# Tuning a nanobody against a bacterial repeat protein

The target is a tetratricopeptide repeat protein from a Gammaproteobacteria bacterium: MANINSLTRMLERGQDSALLRFGLACAYLKEKPQDYQASLIQHLEQCLHLDPNYTAAYTMLAKAQIDQEAVSDAKRTLTAGIARASAQKDLQAEKTMAVFLKRISH

The starting nanobody, numbered sequentially along its chain: EVQLVESGGGLVQPGGSLRLSCAASDYISRFAVLGWYRQAPGKGREFVAAINDRDDTLYADSVKGRFTISRDNSKNTVYLQMNSLRAEDTAVYYCAAFSFYASSPDYWGQGTQVTVSS

The two are predicted to dock like this:
């Protein structure tokens, strides 16, 4: 997607959406400005606030939380994501998150 | 391996319309995000539009209100309807796909030329 500056301008113009927040998260992961991890987590949390069924955002958020040593948060994120993927019958996403959750629980 | 093949480019007058298609060699439902990018001569590749697996859309400011991204999972195809074309829309247009966990496009098409000229 576009860079952080362009996506931030879209956000400032009132285009706040789950896809825009996911795009911002992707841009932060690519550009990695100083202390980007807090912004990455904030945008992913808002993505899921706007659309709790945004399955791709759960795994990305959990990985970001693990990188910040917030393992309890990551477990809650994956547990919520598994429930949402199951309700949507997204078997691949459900399986992927379940494997991730199992790995960080040992 | 996934292949993306764009089509529908061509020469069009200012104010005209074109519809681009991007056919995938695999189910497009497996991708978290599908998008269109463009590259004008001597410039970097820039974002045009994106659509996710929930049909949410996002547009660059320069095309919002003129371009519409859509998809048809049954045909494994993503579309870009381009209306009210301007000379500055002249570029090679690329289809791109994000794998489920990718933060950037994993797959790119080879591009289709769009030329807006009198």
């Amino acid at each position: 997607m576009a860079n952080i500056n362009s996506l931030t301008r879209m956000l400032e113009r009132g285009q706040d959406s789950a896809l825009l927040r996911f795009g911002l998260a992707c841009a932060y992961l690519k550009e990695k400005p100083q202390d980007y991890q807090a912004s990455l987590i904030q945008h992913l949390e808002q993505c899921l606030h706007l659309d709790p069924n945004y399955t791709a955002a759960y795994t990305m958020l959990a990985k970001a939380q693990i990188d910040q040593e917030a393992v309890s948060d990551a477990k809650r994120t994956l547990t919520a994501g598994i429930a949402r993927a199951s309700a949507q019958k997204d078997l691949q996403a459900e399986k992927t998150m379940a494997v991730f959750l199992k790995r960080i629980s040992h | 391996e996934v292949q993306l093949v764009e089509s529908g480019g061509g020469l069009v007058q200012p104010g005209g319309s074109l519809r681009l298609s991007c056919a995938a060699s695999d189910y497009i439902s497996r991708f978290a995000v599908l998008g269109w990018y463009r590259q004008a001569p001597g410039k970097g590749r820039e974002f045009v539009a994106a659509i996710n697996d929930r049909d949410d859309t996002l547009y660059a400011d320069s095309v919002k209100g003129r371009f519409t991204i859509s998809r048809d999972n049954s045909k494994n195809t993503v579309y870009l309807q381009m209306n009210s074309l301007r000379a500055e829309d002249t570029a090679v247009y690329y289809c791109a796909a994000f794998s489920f966990y990718a933060s950037s496009p994993d797959y790119w098409g080879q591009g289709t030329q769009v030329t807006v000229s009198s």

Every structure and every verdict on binding here comes from computation, not measurement.

1. What happens when the nanobody's Val33 goes to Ile and Ser104 to Glu? Val33, in CDR1, rests against target Met1 and Phe22, while Ser104, in CDR3, has no lasting contact. The mutant is predicted to destabilize the complex and is dropped. Ile33 adds target Leu19, but Glu104 finds no partner, and contacts with target Met1, Gln15 and Asp51 disappear elsewhere, which may outweigh the gain.

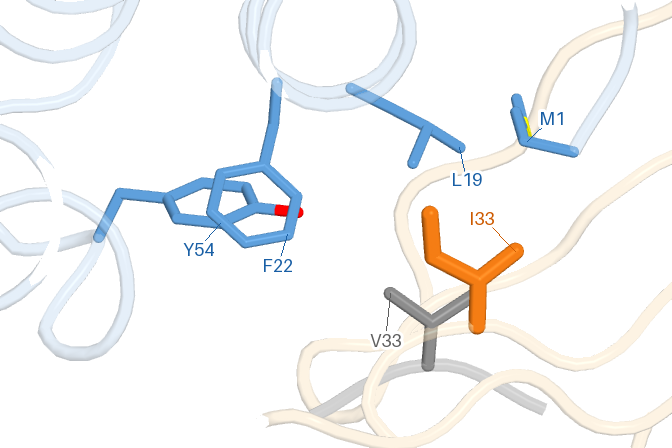
Val33 to Ile near target Met1, Leu19, Phe22 and Tyr54, with the old side chain gray, the new one orange and target residues blue. Each close-up shows one of several predicted models, with close polar atoms joined by dashes; some don't hold up in repeat predictions, and the text doesn't count them.

2. How about Ala50 to Arg with Phe98 to Thr? Ala50, in CDR2, grazes target Leu19, and Phe98, in CDR3, leans on target Met1. The prediction is a sharply destabilized complex, so neither stays. No reliable binding pose emerges. Arginine may be too bulky here, or threonine too small to cover the methionine.

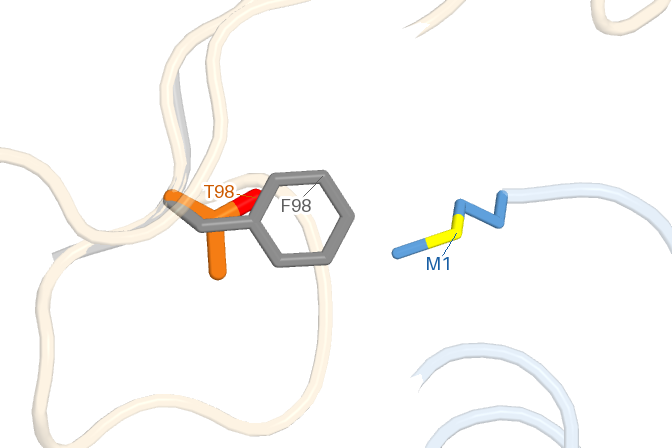
Phe98 to Thr beside target Met1, overlaid on the earlier pose.

3. Do Asp56 to Leu and Tyr59 to Glu, both in CDR2, make a difference? Asp56 touches target Leu19 and sits near the like-charged Asp51; Tyr59 brushes target Met10 and Gln15. Predicted stability is essentially unchanged, and the start remains the running best. Leu56 keeps the Leu19 contact without the repulsion, while Glu59 only skims Met10. The effects may be small, or may cancel.

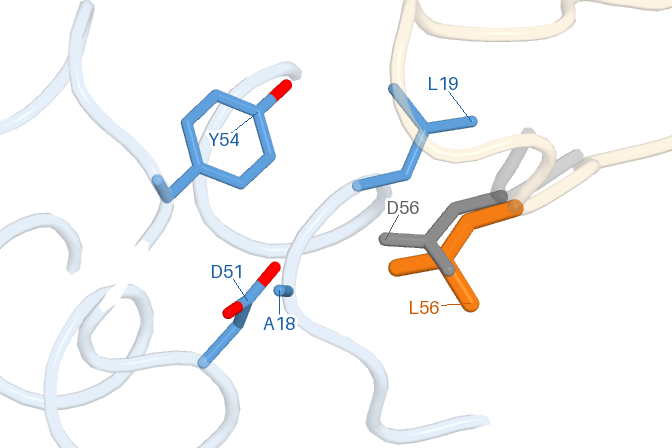
Asp56 to Leu among target Ala18, Leu19, Asp51 and Tyr54.

4. What about Tyr59 to Phe with Phe100 to Arg? Tyr59 makes only those glancing contacts, and Phe100, in CDR3, lies against target Ala56. This pair is predicted to stabilize the complex and becomes the running best. Arg100 forms a salt bridge with target Asp90, and the backbone of Phe59 hydrogen-bonds to target Gln15. Either new polar link could account for the gain.

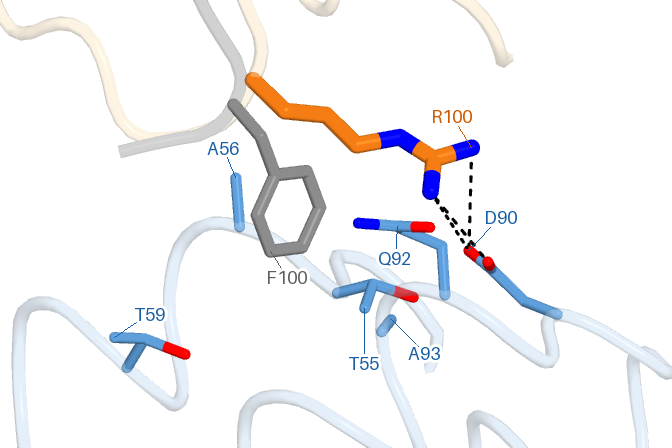
Phe100 to Arg, with target Ala56, Asp90, Gln92 and neighbors.

5. How do Val33 to Ile and Ser104 to Glu fare on this background? Val33 now only grazes target Leu19 and Tyr54, and Ser104 still lacks a steady partner. Here the substitutions are predicted to stabilize the complex, and both carry forward. Ile33 nestles against target Leu19 and Phe22, and Glu104 forms a salt bridge with target Lys30. The earlier substitutions may have shifted the pose enough to allow this: the same change can have opposite effects in different settings.

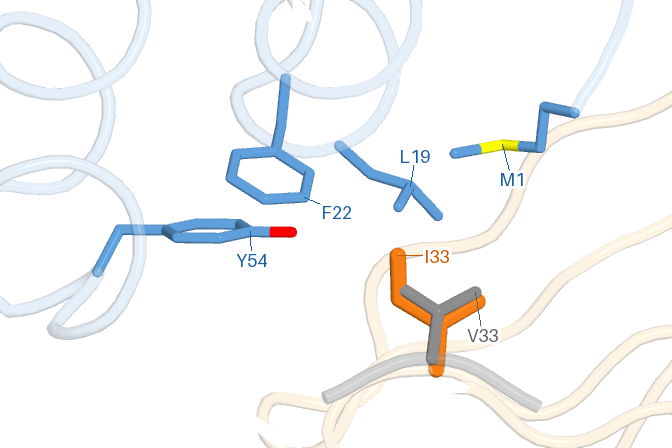
Val33 to Ile beside target Met1, Leu19, Phe22 and Tyr54.

6. What follows from Asn52 to Leu and Phe59 back to Tyr? In CDR2, Asn52 contacts target Leu19, and Phe59 makes its backbone bond to target Gln15. A large predicted destabilization rules the mutant out. It has no dependable pose to inspect. Since earlier designs docked with Tyr59, suspicion leans toward Leu52, whose greasy branch may fit poorly where a small amide sat.

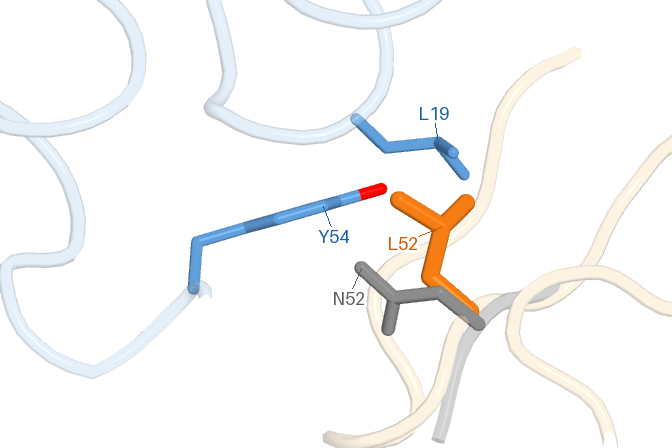
Asn52 to Leu near target Leu19 and Tyr54, superimposed on the earlier pose.

7. How does the interface take Ala50 to Gln and Leu58 to Asp? Ala50 lightly touches target Met1 and Leu19. Leu58, also in CDR2, sits among target Met10, Gln15, Leu19 and Leu20. The mutant is predicted to destabilize the complex severely and is set aside. Its placement is uncertain, but burying a carboxylate in that mostly oily patch would be costly, and glutamine may add crowding.

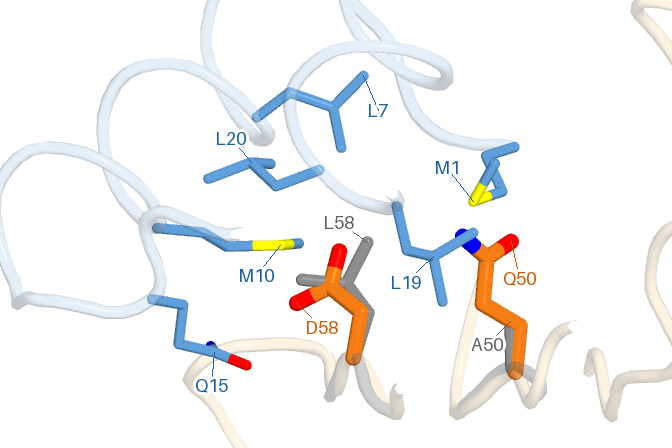
Leu58 to Asp and Ala50 to Gln on the earlier pose, with target Met1, Met10, Leu19, Leu20 and neighbors.

8. And Asp56 to Thr with Tyr101 to Trp? Asp56 still touches target Leu19 near Asp51, while Tyr101, in CDR3, rests on target Ala56. The complex is predicted to be more stable, making this the running best. Trp101 spreads across target Thr55, Ala56, Thr59, Ala93 and Thr96, and Thr56 keeps Leu19 without the charge clash. The broad indole, lying over small side chains, plausibly matters more, since mutant 3 also removed that charge without a net gain.

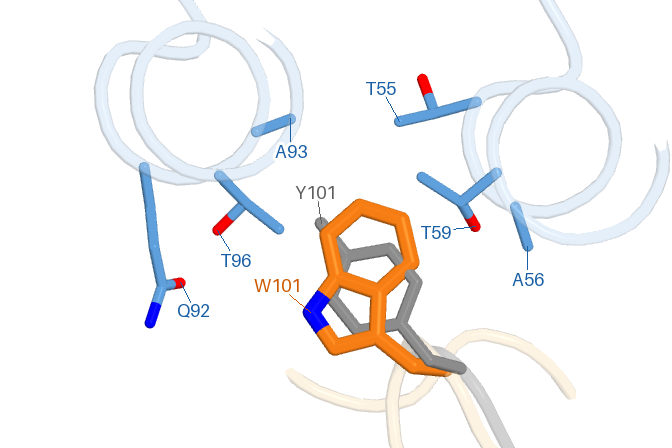
Tyr101 to Trp among target Thr55, Ala56, Thr59, Gln92, Ala93 and Thr96.

9. What do Arg54 to Lys and Leu58 to Glu do? Arg54, in CDR2, lies against target Asp51 and Asn53, forming a salt bridge with the former; Leu58 occupies its oily patch. Together they are predicted to destabilize the complex greatly, and both are discarded. No trustworthy pose is found. Lysine preserves the charge at 54, so the likelier problem is again an acid replacing the leucine.

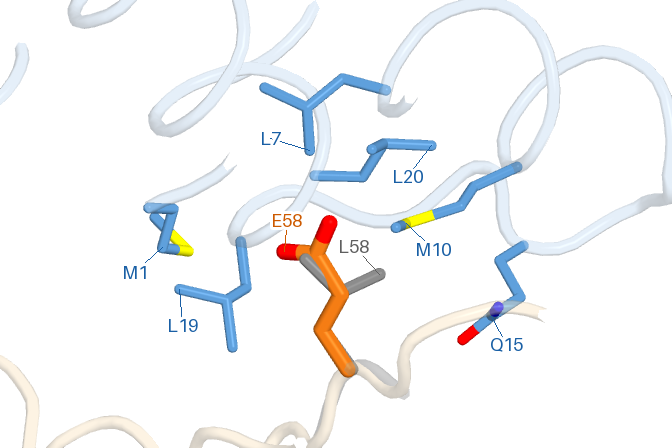
Leu58 to Glu laid onto the earlier pose, near target Met10, Gln15, Leu19 and Leu20.

10. What comes of Ile33 to His and Arg100 to Val? Ile33 contacts target Leu19 and Phe22. Arg100 pairs with target Asp90 and, in the running best, also hydrogen-bonds to target Gln92. Predicted stability falls steeply, so the running best stands. His33 keeps both neighbors and adds target Met1, but Val100 only touches target Ala56, and Trp101 loses target Ala93. Losing arginine's polar links probably hurts, though histidine may also suit its hydrophobic surroundings poorly.

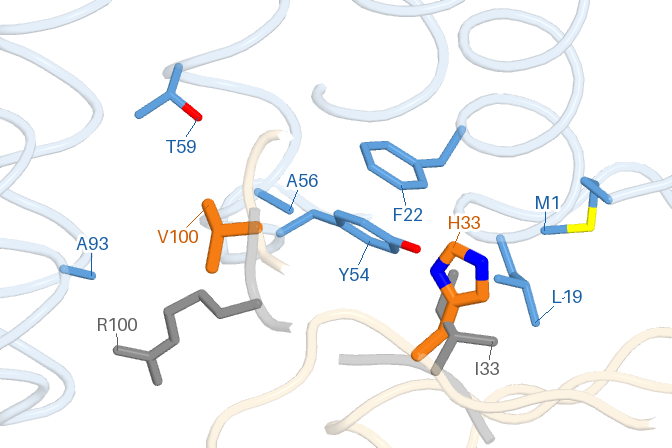
Ile33 to His and Arg100 to Val, with target Met1, Leu19, Phe22, Ala56 and nearby residues.

11. Where do Leu58 to Tyr and Trp101 to Phe lead? Leu58 sits by target Met10, Leu19 and Leu20, and Trp101 covers the target's alanines and threonines. The mutant is predicted to destabilize the complex heavily and goes no further. The model cannot settle on a pose. Tyrosine may overfill leucine's space, while phenylalanine offers less surface than tryptophan.

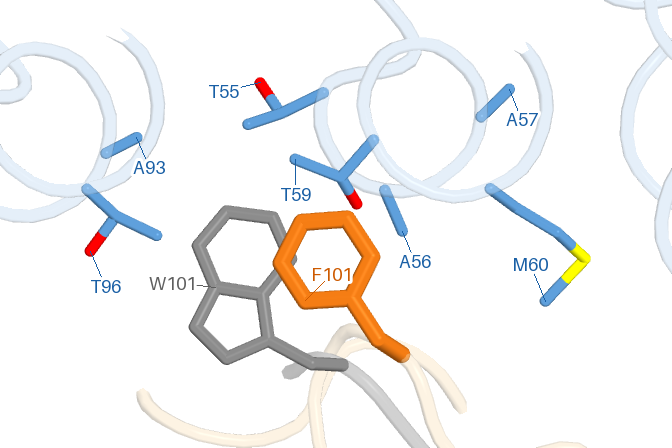
Trp101 to Phe overlaid on the earlier pose, near target Thr55, Ala56, Thr59, Ala93 and Thr96.

12. What if Arg100 goes to Tyr and Glu104 to Thr? These CDR3 residues form salt bridges with target Asp90 and Lys30, respectively. The result is a far less stable predicted complex, and neither substitution is kept. Tyr100 rests on target Ala56 and Thr104 still touches Lys30, but both bridges are gone, and Trp101 slips off target Thr55, Ala56 and Ala93. The charge pairs may help hold the whole loop in place.

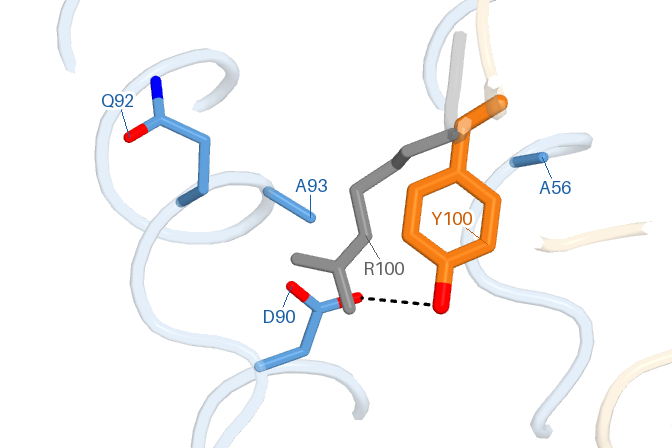
Arg100 to Tyr beside target Ala56, Asp90, Gln92 and Ala93.

13. What is the effect of Ala50 to Leu with Ala102 to Phe? Ala50 skims target Met1 and Leu19, and Ala102, in CDR3, skims target Phe22. This mutant is predicted to destabilize the complex drastically and is left behind. Phe102 reaches target Leu7, Leu19, Gly23 and Cys26, while Leu50 only grazes Leu19. However, the nanobody's Ile33 loses Phe22, its framework Tyr37 loses a hydrogen bond to Met1, and its Phe47 leaves Met1. The added bulk seems to push the partners out of register.

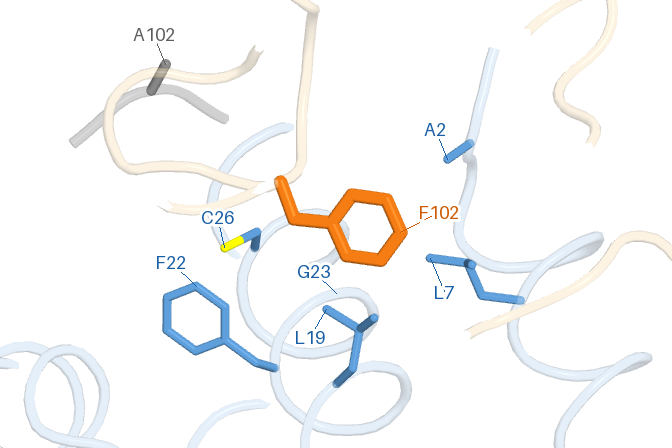
Ala102 to Phe near target Leu7, Leu19, Gly23 and Cys26, with the old binder laid onto the new pose.

14. Do Thr57 to Ile and Ser103 to Gly matter? Thr57, in CDR2, brushes target Ser17 and Leu19; Ser103, in CDR3, sits against target Cys26. A marked destabilization is predicted, and the running best holds. Ile57 makes only faint contacts, and Gly103 trades Cys26 for a hydrogen bond between its backbone and that of target Met1. Meanwhile Arg100 loses target Gln92 and Trp101 loses target Thr55, perhaps because glycine lets the loop rearrange.

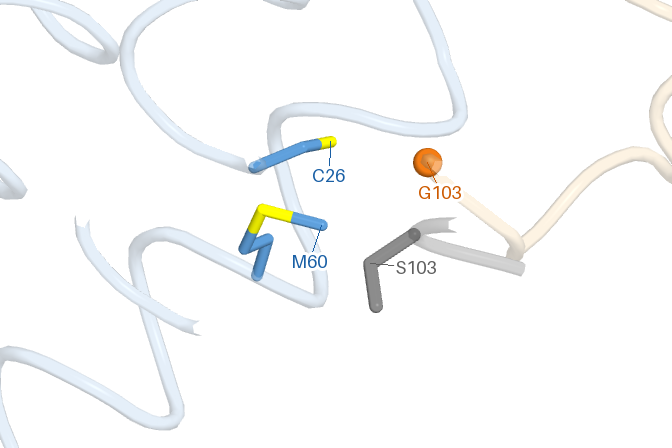
Ser103 to Gly, with target Cys26 and Met60.

15. How about Asn52 to Asp and Trp101 to Asn? Asn52 touches target Leu19, and Trp101 spans the surface from target Thr55 to Thr96. The pair is predicted to destabilize the complex substantially and is not retained. Asp52 keeps Leu19 and gains a hydrogen bond to target Tyr54, but Asn101 touches only target Thr59, and Arg100 loses target Gln92. The extra bond apparently cannot replace the indole's broad coverage.

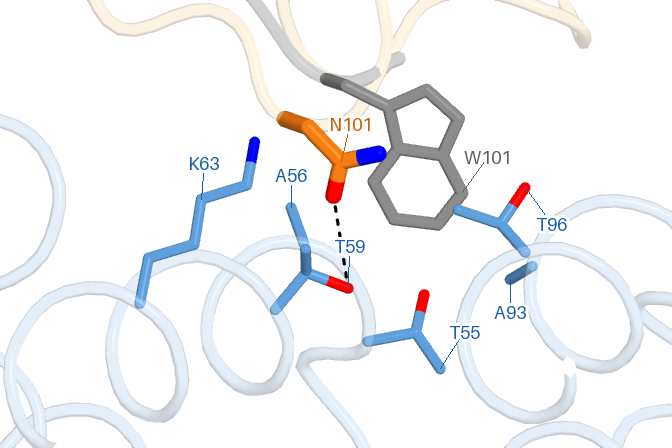
Trp101 to Asn near target Thr55, Ala56, Thr59, Ala93 and Thr96.

16. What happens with Arg54 to Leu and Trp101 to Leu? Arg54 pairs with target Asp51, and Trp101 lies over target Ala56, Ala93 and the adjacent threonines. The predicted complex is strongly destabilized, so both are dropped. No credible pose results. Leucine can supply neither a positive charge nor a wide, flat ring, and either loss could be responsible.

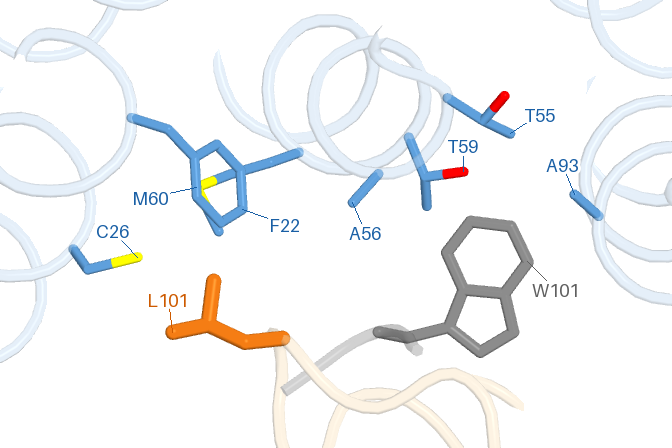
Trp101 to Leu placed on the earlier pose, near target Thr55, Ala56, Thr59 and Ala93.

The best design overall is mutant 8, which carries Ile33, Thr56, Phe59, Arg100, Trp101 and Glu104. It is predicted to form a far more stable complex than the start, with a confidently modelled interface.

Its sequence: EVQLVESGGGLVQPGGSLRLSCAASDYISRFAILGWYRQAPGKGREFVAAINDRDTTLFADSVKGRFTISRDNSKNTVYLQMNSLRAEDTAVYYCAAFSRWASEPDYWGQGTQVTVSS

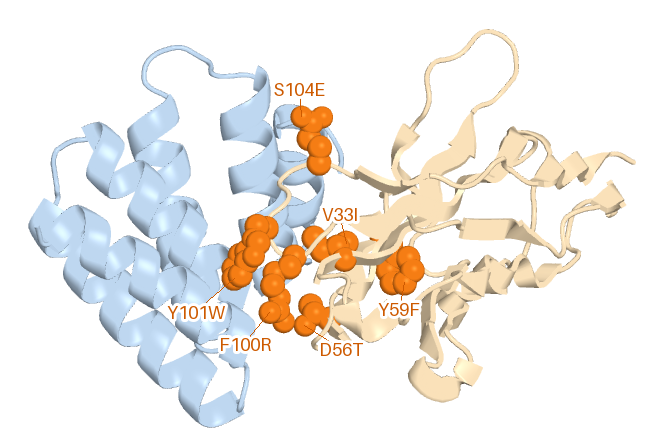
The final complex, with the target pale blue, the nanobody pale orange and side chains that differ from the start as orange spheres.

So what does this target want? The predictions favor hydrophobic coverage supported by matched charges. On the nanobody, that means Ile33 against target Leu19 and Phe22, Leu58 among target Met10, Leu19 and Leu20, and Trp101 across the target's small alanines and threonines. The nanobody's aromatic Tyr37, Phe47 and Phe98 surround target Met1, Phe59 bonds through its backbone to target Gln15, and a neutral Thr56 sits against target Leu19. Its Arg54, Asp61, Arg100 and Glu104 pair with target Asp51, Arg13, Asp90 and Lys30, respectively.

The predictions disfavor acids or tyrosine at nanobody position 58, smaller residues at 101, uncharged ones at 100, bulk at 50 or 102, and replacing Asn52, Arg54 or Ser103. Because substitutions always came in pairs, each of these is an inference, firmest at 50, 58, 100 and 101, where several different replacements point the same way.